Side-chain changes in a minibinder against a clostridial DGC domain protein

The target was a DGC domain protein from Clostridia: MFENNKSVLCLVTCPGGSNVSLLAYKAATLLEKEGNGKFVRLGGEQFKEKDLKRLADAAKYAKQWVLIEGCIKGCGKKVLDGAGIEVDKHFLVTSLGIERENKIDYTDEELEQVLTAIKAMLD

The starting minibinder had this sequence: QLEYLIDNPNKENFEKAYKYLMKESKGKVIQFFKKQYGFSEDEDDEDVEDLIKGVMKDRKDFFDEPEEPKEEVKKDFRDFFYRILDFINN

Computed backbone of the complex, before any changes:
Amino acid sequence: MFENNKSVLCLVTCPGGSNVSLLAYKAATLLEKEGNGKFVRLGGEQFKEKDLKRLADAAKYAKQWVLIEGCIKGCGKKVLDGAGIEVDKHFLVTSLGIERENKIDYTDEELEQVLTAIKAMLD
Amino acid sequence: QLEYLIDNPNKENFEKAYKYLMKESKGKVIQFFKKQYGFSEDEDDEDVEDLIKGVMKDRKDFFDEPEEPKEEVKKDFRDFFYRILDFINN
Repeated sequence: MFENNKSVLCLVTCPGGSNVSLLAYKAATLLEKEGNGKFVRLGGEQFKEKDLKRLADAAKYAKQWVLIEGCIKGCGKKVLDGAGIEVDKHFLVTSLGIERENKIDYTDEELEQVLTAIKAMLD
Repeated sequence: QLEYLIDNPNKENFEKAYKYLMKESKGKVIQFFKKQYGFSEDEDDEDVEDLIKGVMKDRKDFFDEPEEPKEEVKKDFRDFFYRILDFINN
């Protein structure tokens, strides 16, 4: 009974107030629902004890760490580095040409594009 | 009034509008963000509130950067809060 342990990818994203951070968040949620990984949520206040506990607990079973961020201004890489977690795969929503905008909205086409790209990265 | 704050976008008025909404309509604001960010309905409200703090910090930081089209940032500011208000009132 080791299938879940062998295939557990831990998905991480940081909350934000832009379209690309929302896309990252929705993508991580849907990937978890589809069984493509475990979404380890981080809070909005960096490095709270609650966040460190969540990361430490996930480290007990994580095979890979996948960081999904909206753009290069995200702080997720620094948070994971500070927790001593090596990021195995790092995806930026803006790498698809989706421009960062100060809105909490997106199109269905944009979400599908993001999901498809992440799944391709995950193999 | 809340509408004055929303219609006069700046960092201070962003903070005041946020505080007002969390004071007067916290539960509905949490519901808005649960729906917008795809949380399940049984997600811990404290975790959603913590996410909201991060979202608000990120959006507030748009006022700290030099920006050539301030009208666009102001428009996005008003749209953000009026979408929340529309959800709360409907």

Every structure and binding verdict here came from computation rather than experiment.

The first design carried F39L, in a binder loop where Phe39 lay against the target's Tyr25 and Arg41. The predicted hold on the target was tighter, and the mutation was kept. Leu39 rested on Tyr25 alone, which suggests that a smaller hydrophobic side chain was enough there.

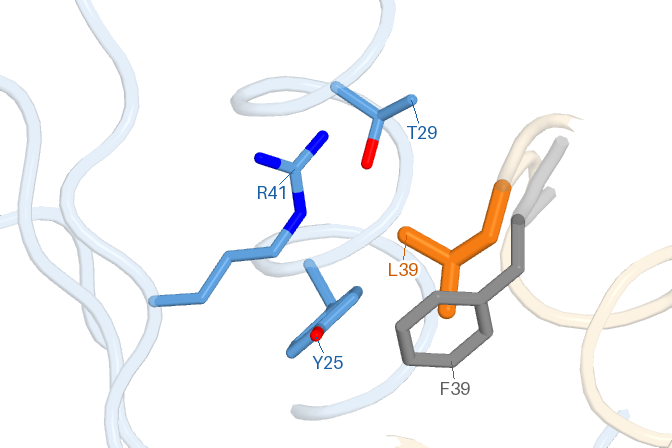
F39L, with the old side chain in gray, the new one in orange, and the target's Tyr25, Thr29 and Arg41 in blue. The close-ups each come from a single predicted structure, whose polar contacts are dashed; some don't hold up in repeat predictions, and the text doesn't count them.

Next came D76N in helix 5, where the binder's Asp76 touched the target's Asn102. It appeared highly beneficial to predicted binding and was carried forward. Asn76 added a hydrogen bond to Asn102, and the binder's Asp58 and Phe62 reached the target's Ser18. A neutral amide can both donate and accept hydrogen bonds, and it probably suited this spot better than a charge.

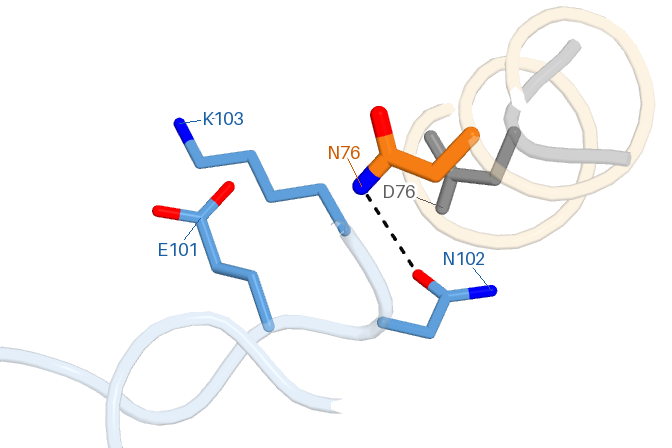
D76N beside the target's Glu101, Asn102 and Lys103.

N76Y then replaced that hydrogen-bonding amide with an aromatic ring. Modeling suggested that the binder lost a great deal of affinity, so Asn76 stayed. The tyrosine bonded to the target's Glu101 instead of Asn102, and the binder's Phe62 and Val73 lost contacts, perhaps because the ring crowded the site.

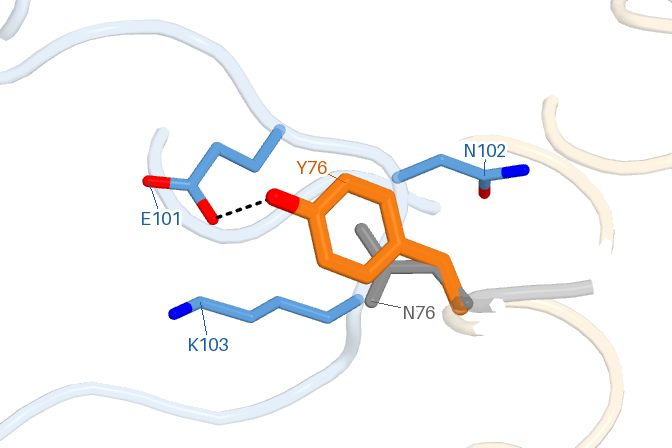
N76Y with the target's Glu101, Asn102 and Lys103.

In helix 4, F62N removed a binder ring that lay against the target's Ser18, Arg100, Glu101 and Asn102. The substitution reduced predicted affinity and was dropped. Asn62 only grazed Asn102, and was presumably too small to cover the same surface.

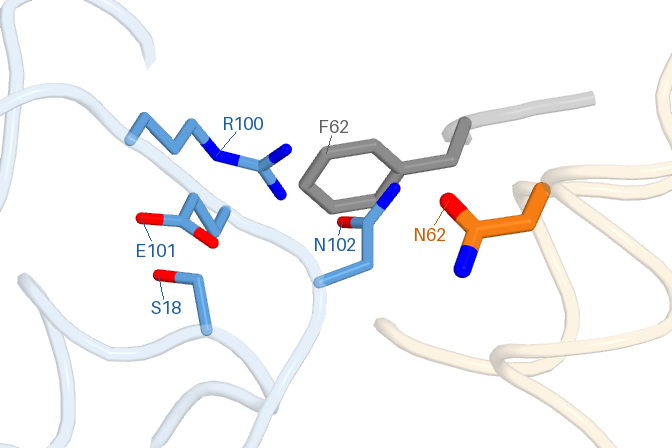
F62N among the target's Ser18, Arg100, Glu101 and Asn102.

E72K reversed a charge in helix 5, where the binder's Glu72 sat near the target's similarly negative Glu101. The short version was likely worse binding, so Glu72 remained. Lys72 did form a salt bridge with Glu101, but the binder's Asp58 lost its links to the target's Ser18 and Arg100. Those losses may have outweighed the new pair.

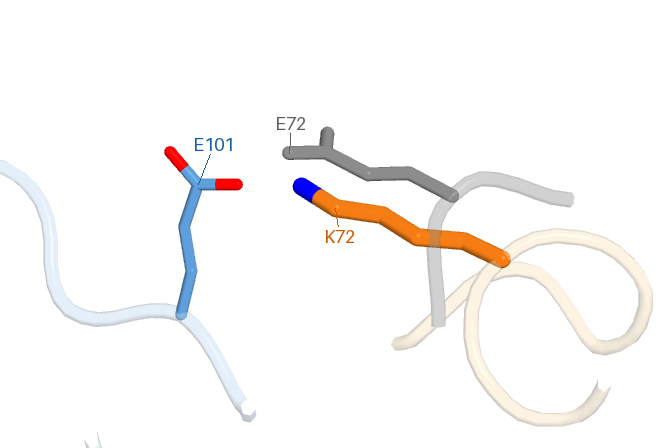
E72K near the target's Glu101.

D47E lengthened an acid in helix 4 that formed salt bridges with the target's Lys50 and Arg54. Against the best design so far, its modeled binding was judged about equivalent, and it was not adopted. Glu47 kept both bridges while coming near the target's negative Asp51. Either acid seemed to serve.

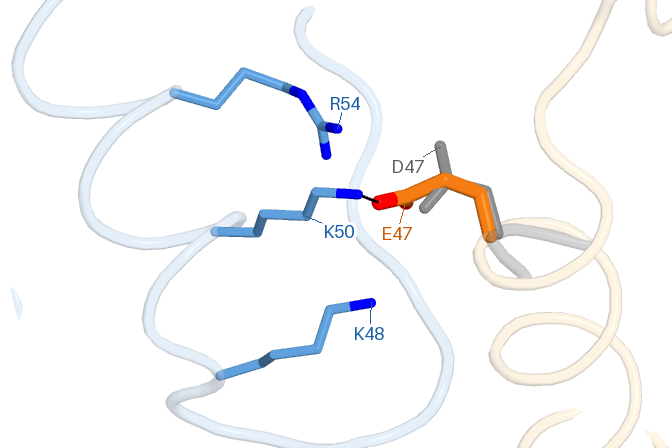
D47E with the target's Lys48, Lys50 and Arg54.

Back in helix 5, E72G removed the binder's acidic side chain near the target's Glu101. The computed hold was neither clearly tighter nor looser, and Glu72 stayed. Glycine only brushed the target's Asn102. Since neither removing nor reversing the charge helped, that repulsion probably cost little.

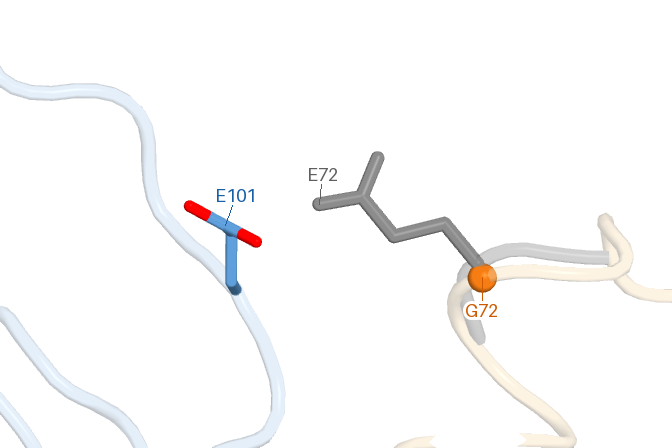
E72G near the target's Glu101.

R59T shortened the binder's Arg59 in helix 4, which lay along the target's Gly17 and Asn102 and hydrogen-bonded to both backbones. It appeared detrimental to predicted binding and was set aside. Thr59 kept only the bond to Gly17, suggesting that arginine's reach across two target loops mattered.

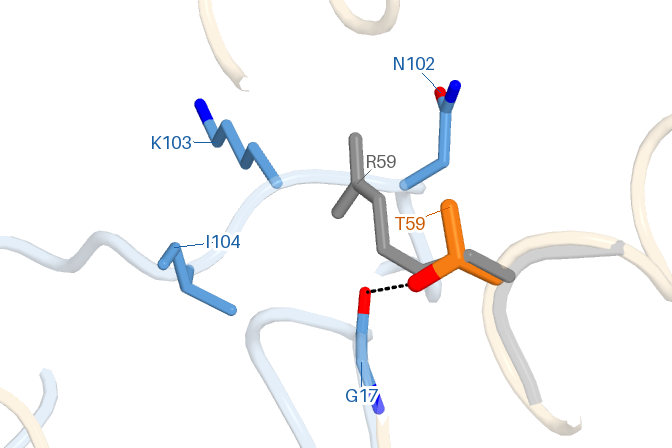
R59T with the target's Gly17, Asn102, Lys103 and Ile104.

The next design combined F32Q+V55I+R59L. The binder's Phe32, in helix 3, touched the target's Ile104. In helix 4, Val55 covered the target's Gly16 and Gly17, and Arg59 spanned the two loops. Modeling suggested a large loss of affinity, and none of the three was kept. Gln32 had no stable partner, Ile55 met Gly17 and Ile104, and Leu59 scarcely reached the target. The whole binder shifted, losing backbone hydrogen bonds, but the blame could not be assigned to any one mutation.

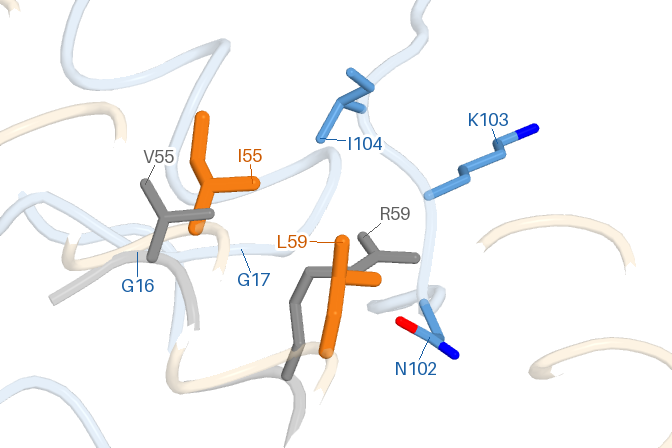
V55I+R59L with the target's Gly16, Gly17, Asn102 and Ile104.

N76T put a threonine where the binder's Asn76 bonded to the target's Asn102. The substitution sharply reduced predicted affinity, so asparagine again remained. Thr76 still touched and bonded to Asn102, so the local contacts did not explain the drop. Farther away, the binder's Gln36 and Asp50 lost contacts, possibly because the shorter, branched residue seated the binder differently.

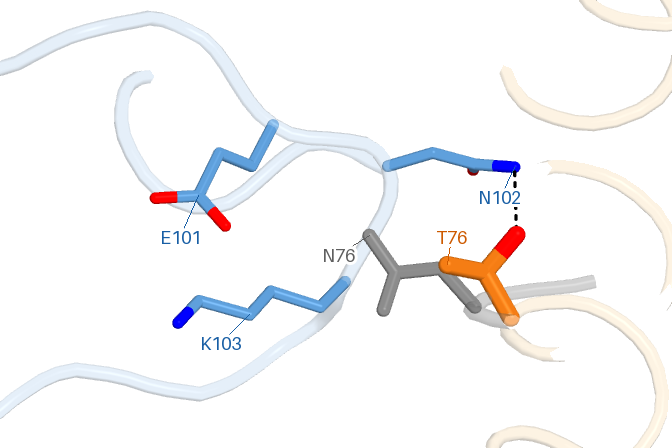
N76T beside the target's Glu101, Asn102 and Lys103.

In helix 3, Q36V replaced a binder glutamine that lay against the target's Ile104 and bonded to its backbone. In short, binding was likely better, and this became the best design so far. Val36 gave up that bond but touched both Leu22 and Ile104 on the target. A compact nonpolar group probably matched those hydrophobic neighbors better.

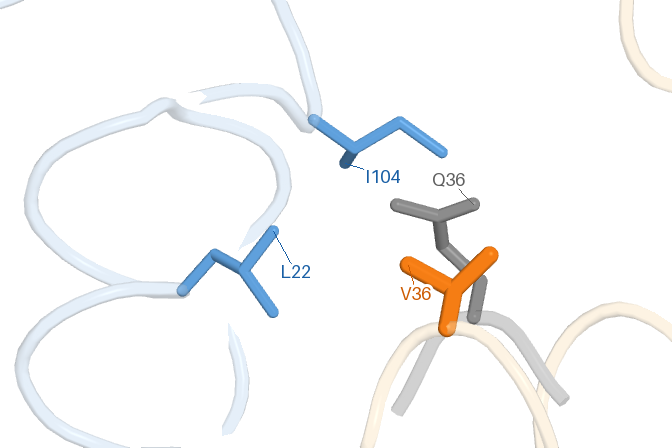
Q36V with the target's Leu22 and Ile104.

Then came Y20E+R59K+D79K. The binder's Tyr20 in helix 2 and Asp79 in helix 5 had no lasting target contact, while Arg59 held the backbones of the target's Gly17 and Asn102. Compared with the best design so far, predicted binding was judged worse, and the set was dropped. Glu20 and Lys79 found no partners, and Lys59 bonded to both target residues but lost the backbone bond and packing at Asn102. That may have mattered, although the lysine was not tested alone.

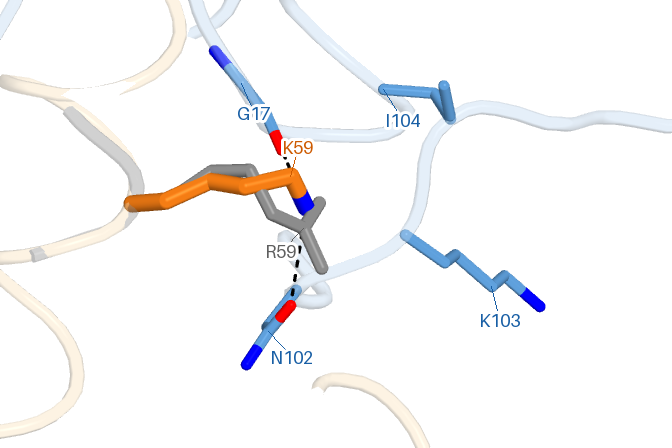
R59K with the target's Gly17, Asn102, Lys103 and Ile104.

G54S added a side chain in helix 4, where the binder's Gly54 only skimmed the target's Pro15, Gly16 and Gly44. The expected hold was about the same, so Gly54 stayed. Ser54 touched Pro15 and bonded to its backbone, but losses elsewhere, including a backbone bond between the binder's Asp50 and the target's Gly44, may have offset this.

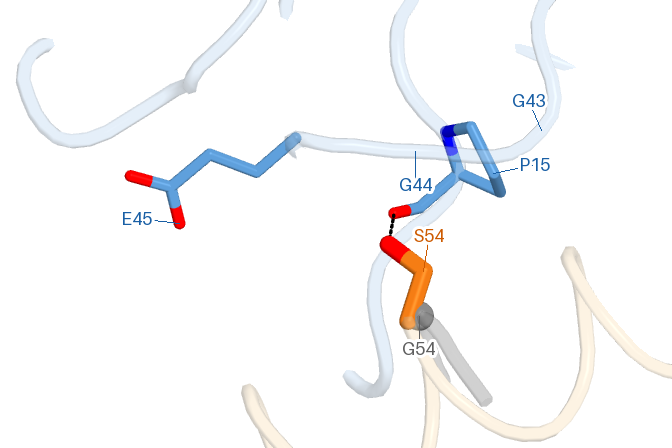
G54S near the target's Pro15, Gly43, Gly44 and Glu45.

E43W placed a large ring in the binder loop where Glu43 formed a salt bridge with the target's Arg41. It appeared harmful to modeled binding and was not kept. Trp43 lay against the target's Tyr25 and Arg41, but the binder's Asp50 lost its bonds to the target backbone at Gly44 and Glu45. Making room for the ring may have disturbed helix 4.

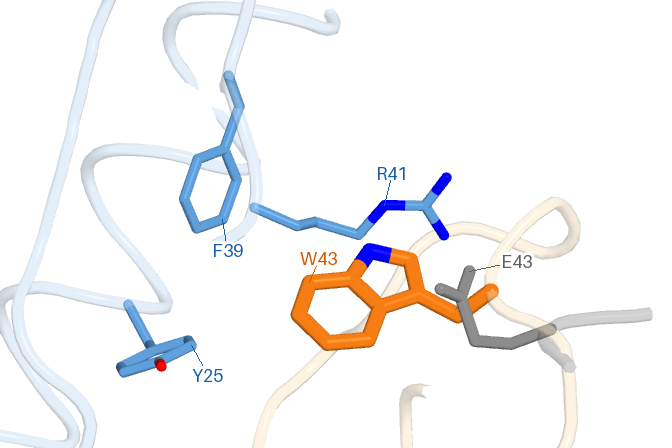
E43W with the target's Tyr25, Phe39 and Arg41.

E43Q instead neutralized that same partner of the target's Arg41. Modeling suggested that the binder roughly retained its affinity, and Glu43 was left in place. Gln43 made no consistent contact, so the salt bridge seemed dispensable, and tryptophan's penalty more likely came from its bulk.

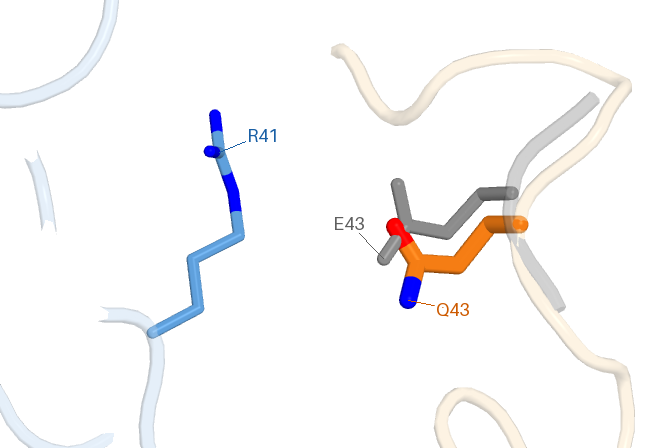
E43Q near the target's Arg41.

Another design combined I30K+G54S+D58E. The binder's Ile30, in helix 3, had no regular target contact, and Gly54 had only glancing ones. Asp58, in helix 4, touched the target's Gly16 and Gly17, bonded to that loop's backbone and paired with the target's Arg100. Together the substitutions enhanced predicted affinity, and all three were kept. Lys30 found no partner, and Ser54 again bonded to the target's Pro15. Glu58 held the loop backbone and Arg100 while adding hydrogen bonds to the target's Ser18 and Ser21 side chains. Because G54S alone had changed little, glutamate's longer reach was a plausible cause, though it was never isolated.

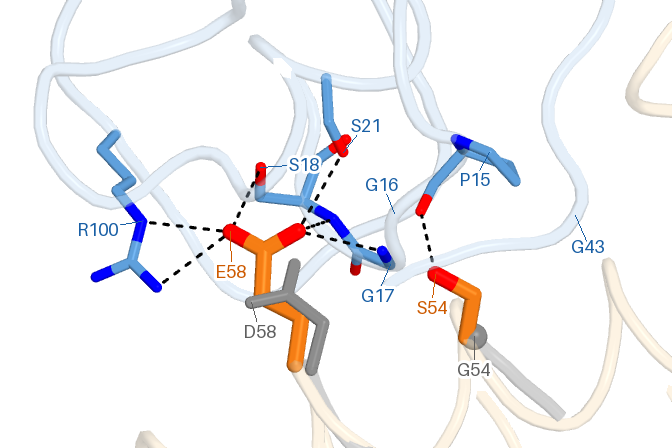
G54S+D58E with the target's Pro15, Gly17, Ser18, Ser21 and Arg100.

E46D shortened the binder's Glu46 in helix 4, which now formed salt bridges with the target's Lys48 and Lys50. The verdict was likely no change in binding, and Glu46 stayed. Asp46 kept both bridges, probably because the flexible lysines could accommodate either length.

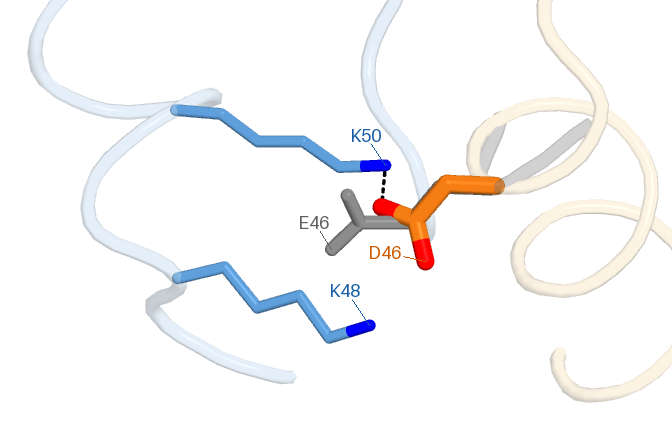
E46D beside the target's Lys48 and Lys50.

The best design overall carried I30K+Q36V+F39L+G54S+D58E+D76N and was predicted to bind far better than the start, with a confidently modeled interface. Its sequence was: QLEYLIDNPNKENFEKAYKYLMKESKGKVKQFFKKVYGLSEDEDDEDVEDLIKSVMKERKDFFDEPEEPKEEVKKNFRDFFYRILDFINN

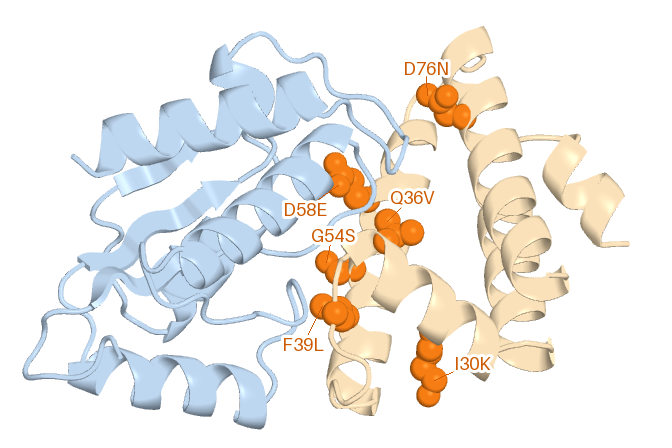
The final complex, with the target in pale blue, the binder in pale orange, and side chains that differ from the start as orange spheres.

So what did this target want from a binder? Around its Asn102, the predictions favored asparagine at binder position 76, phenylalanine at 62, and arginine at 59 reaching the backbones of two loops. Against its Leu22, Tyr25 and Ile104, they favored modest hydrophobic side chains, the binder's Val36 and Leu39. The binder's Phe32, Tyr37, Leu51 and Phe80 also covered that surface, though none was varied alone. The best design set Glu58 against the target's Ser18, Ser21 and Arg100, and either acid served at binder positions 46 and 47, facing the target's Lys48, Lys50 and Arg54.

The predictions argued against aspartate, threonine or tyrosine at binder position 76, shorter side chains at 59 or 62, tryptophan at 43 and lysine at 72. An appealing new contact did not ensure better predicted binding when other contacts were lost along with it.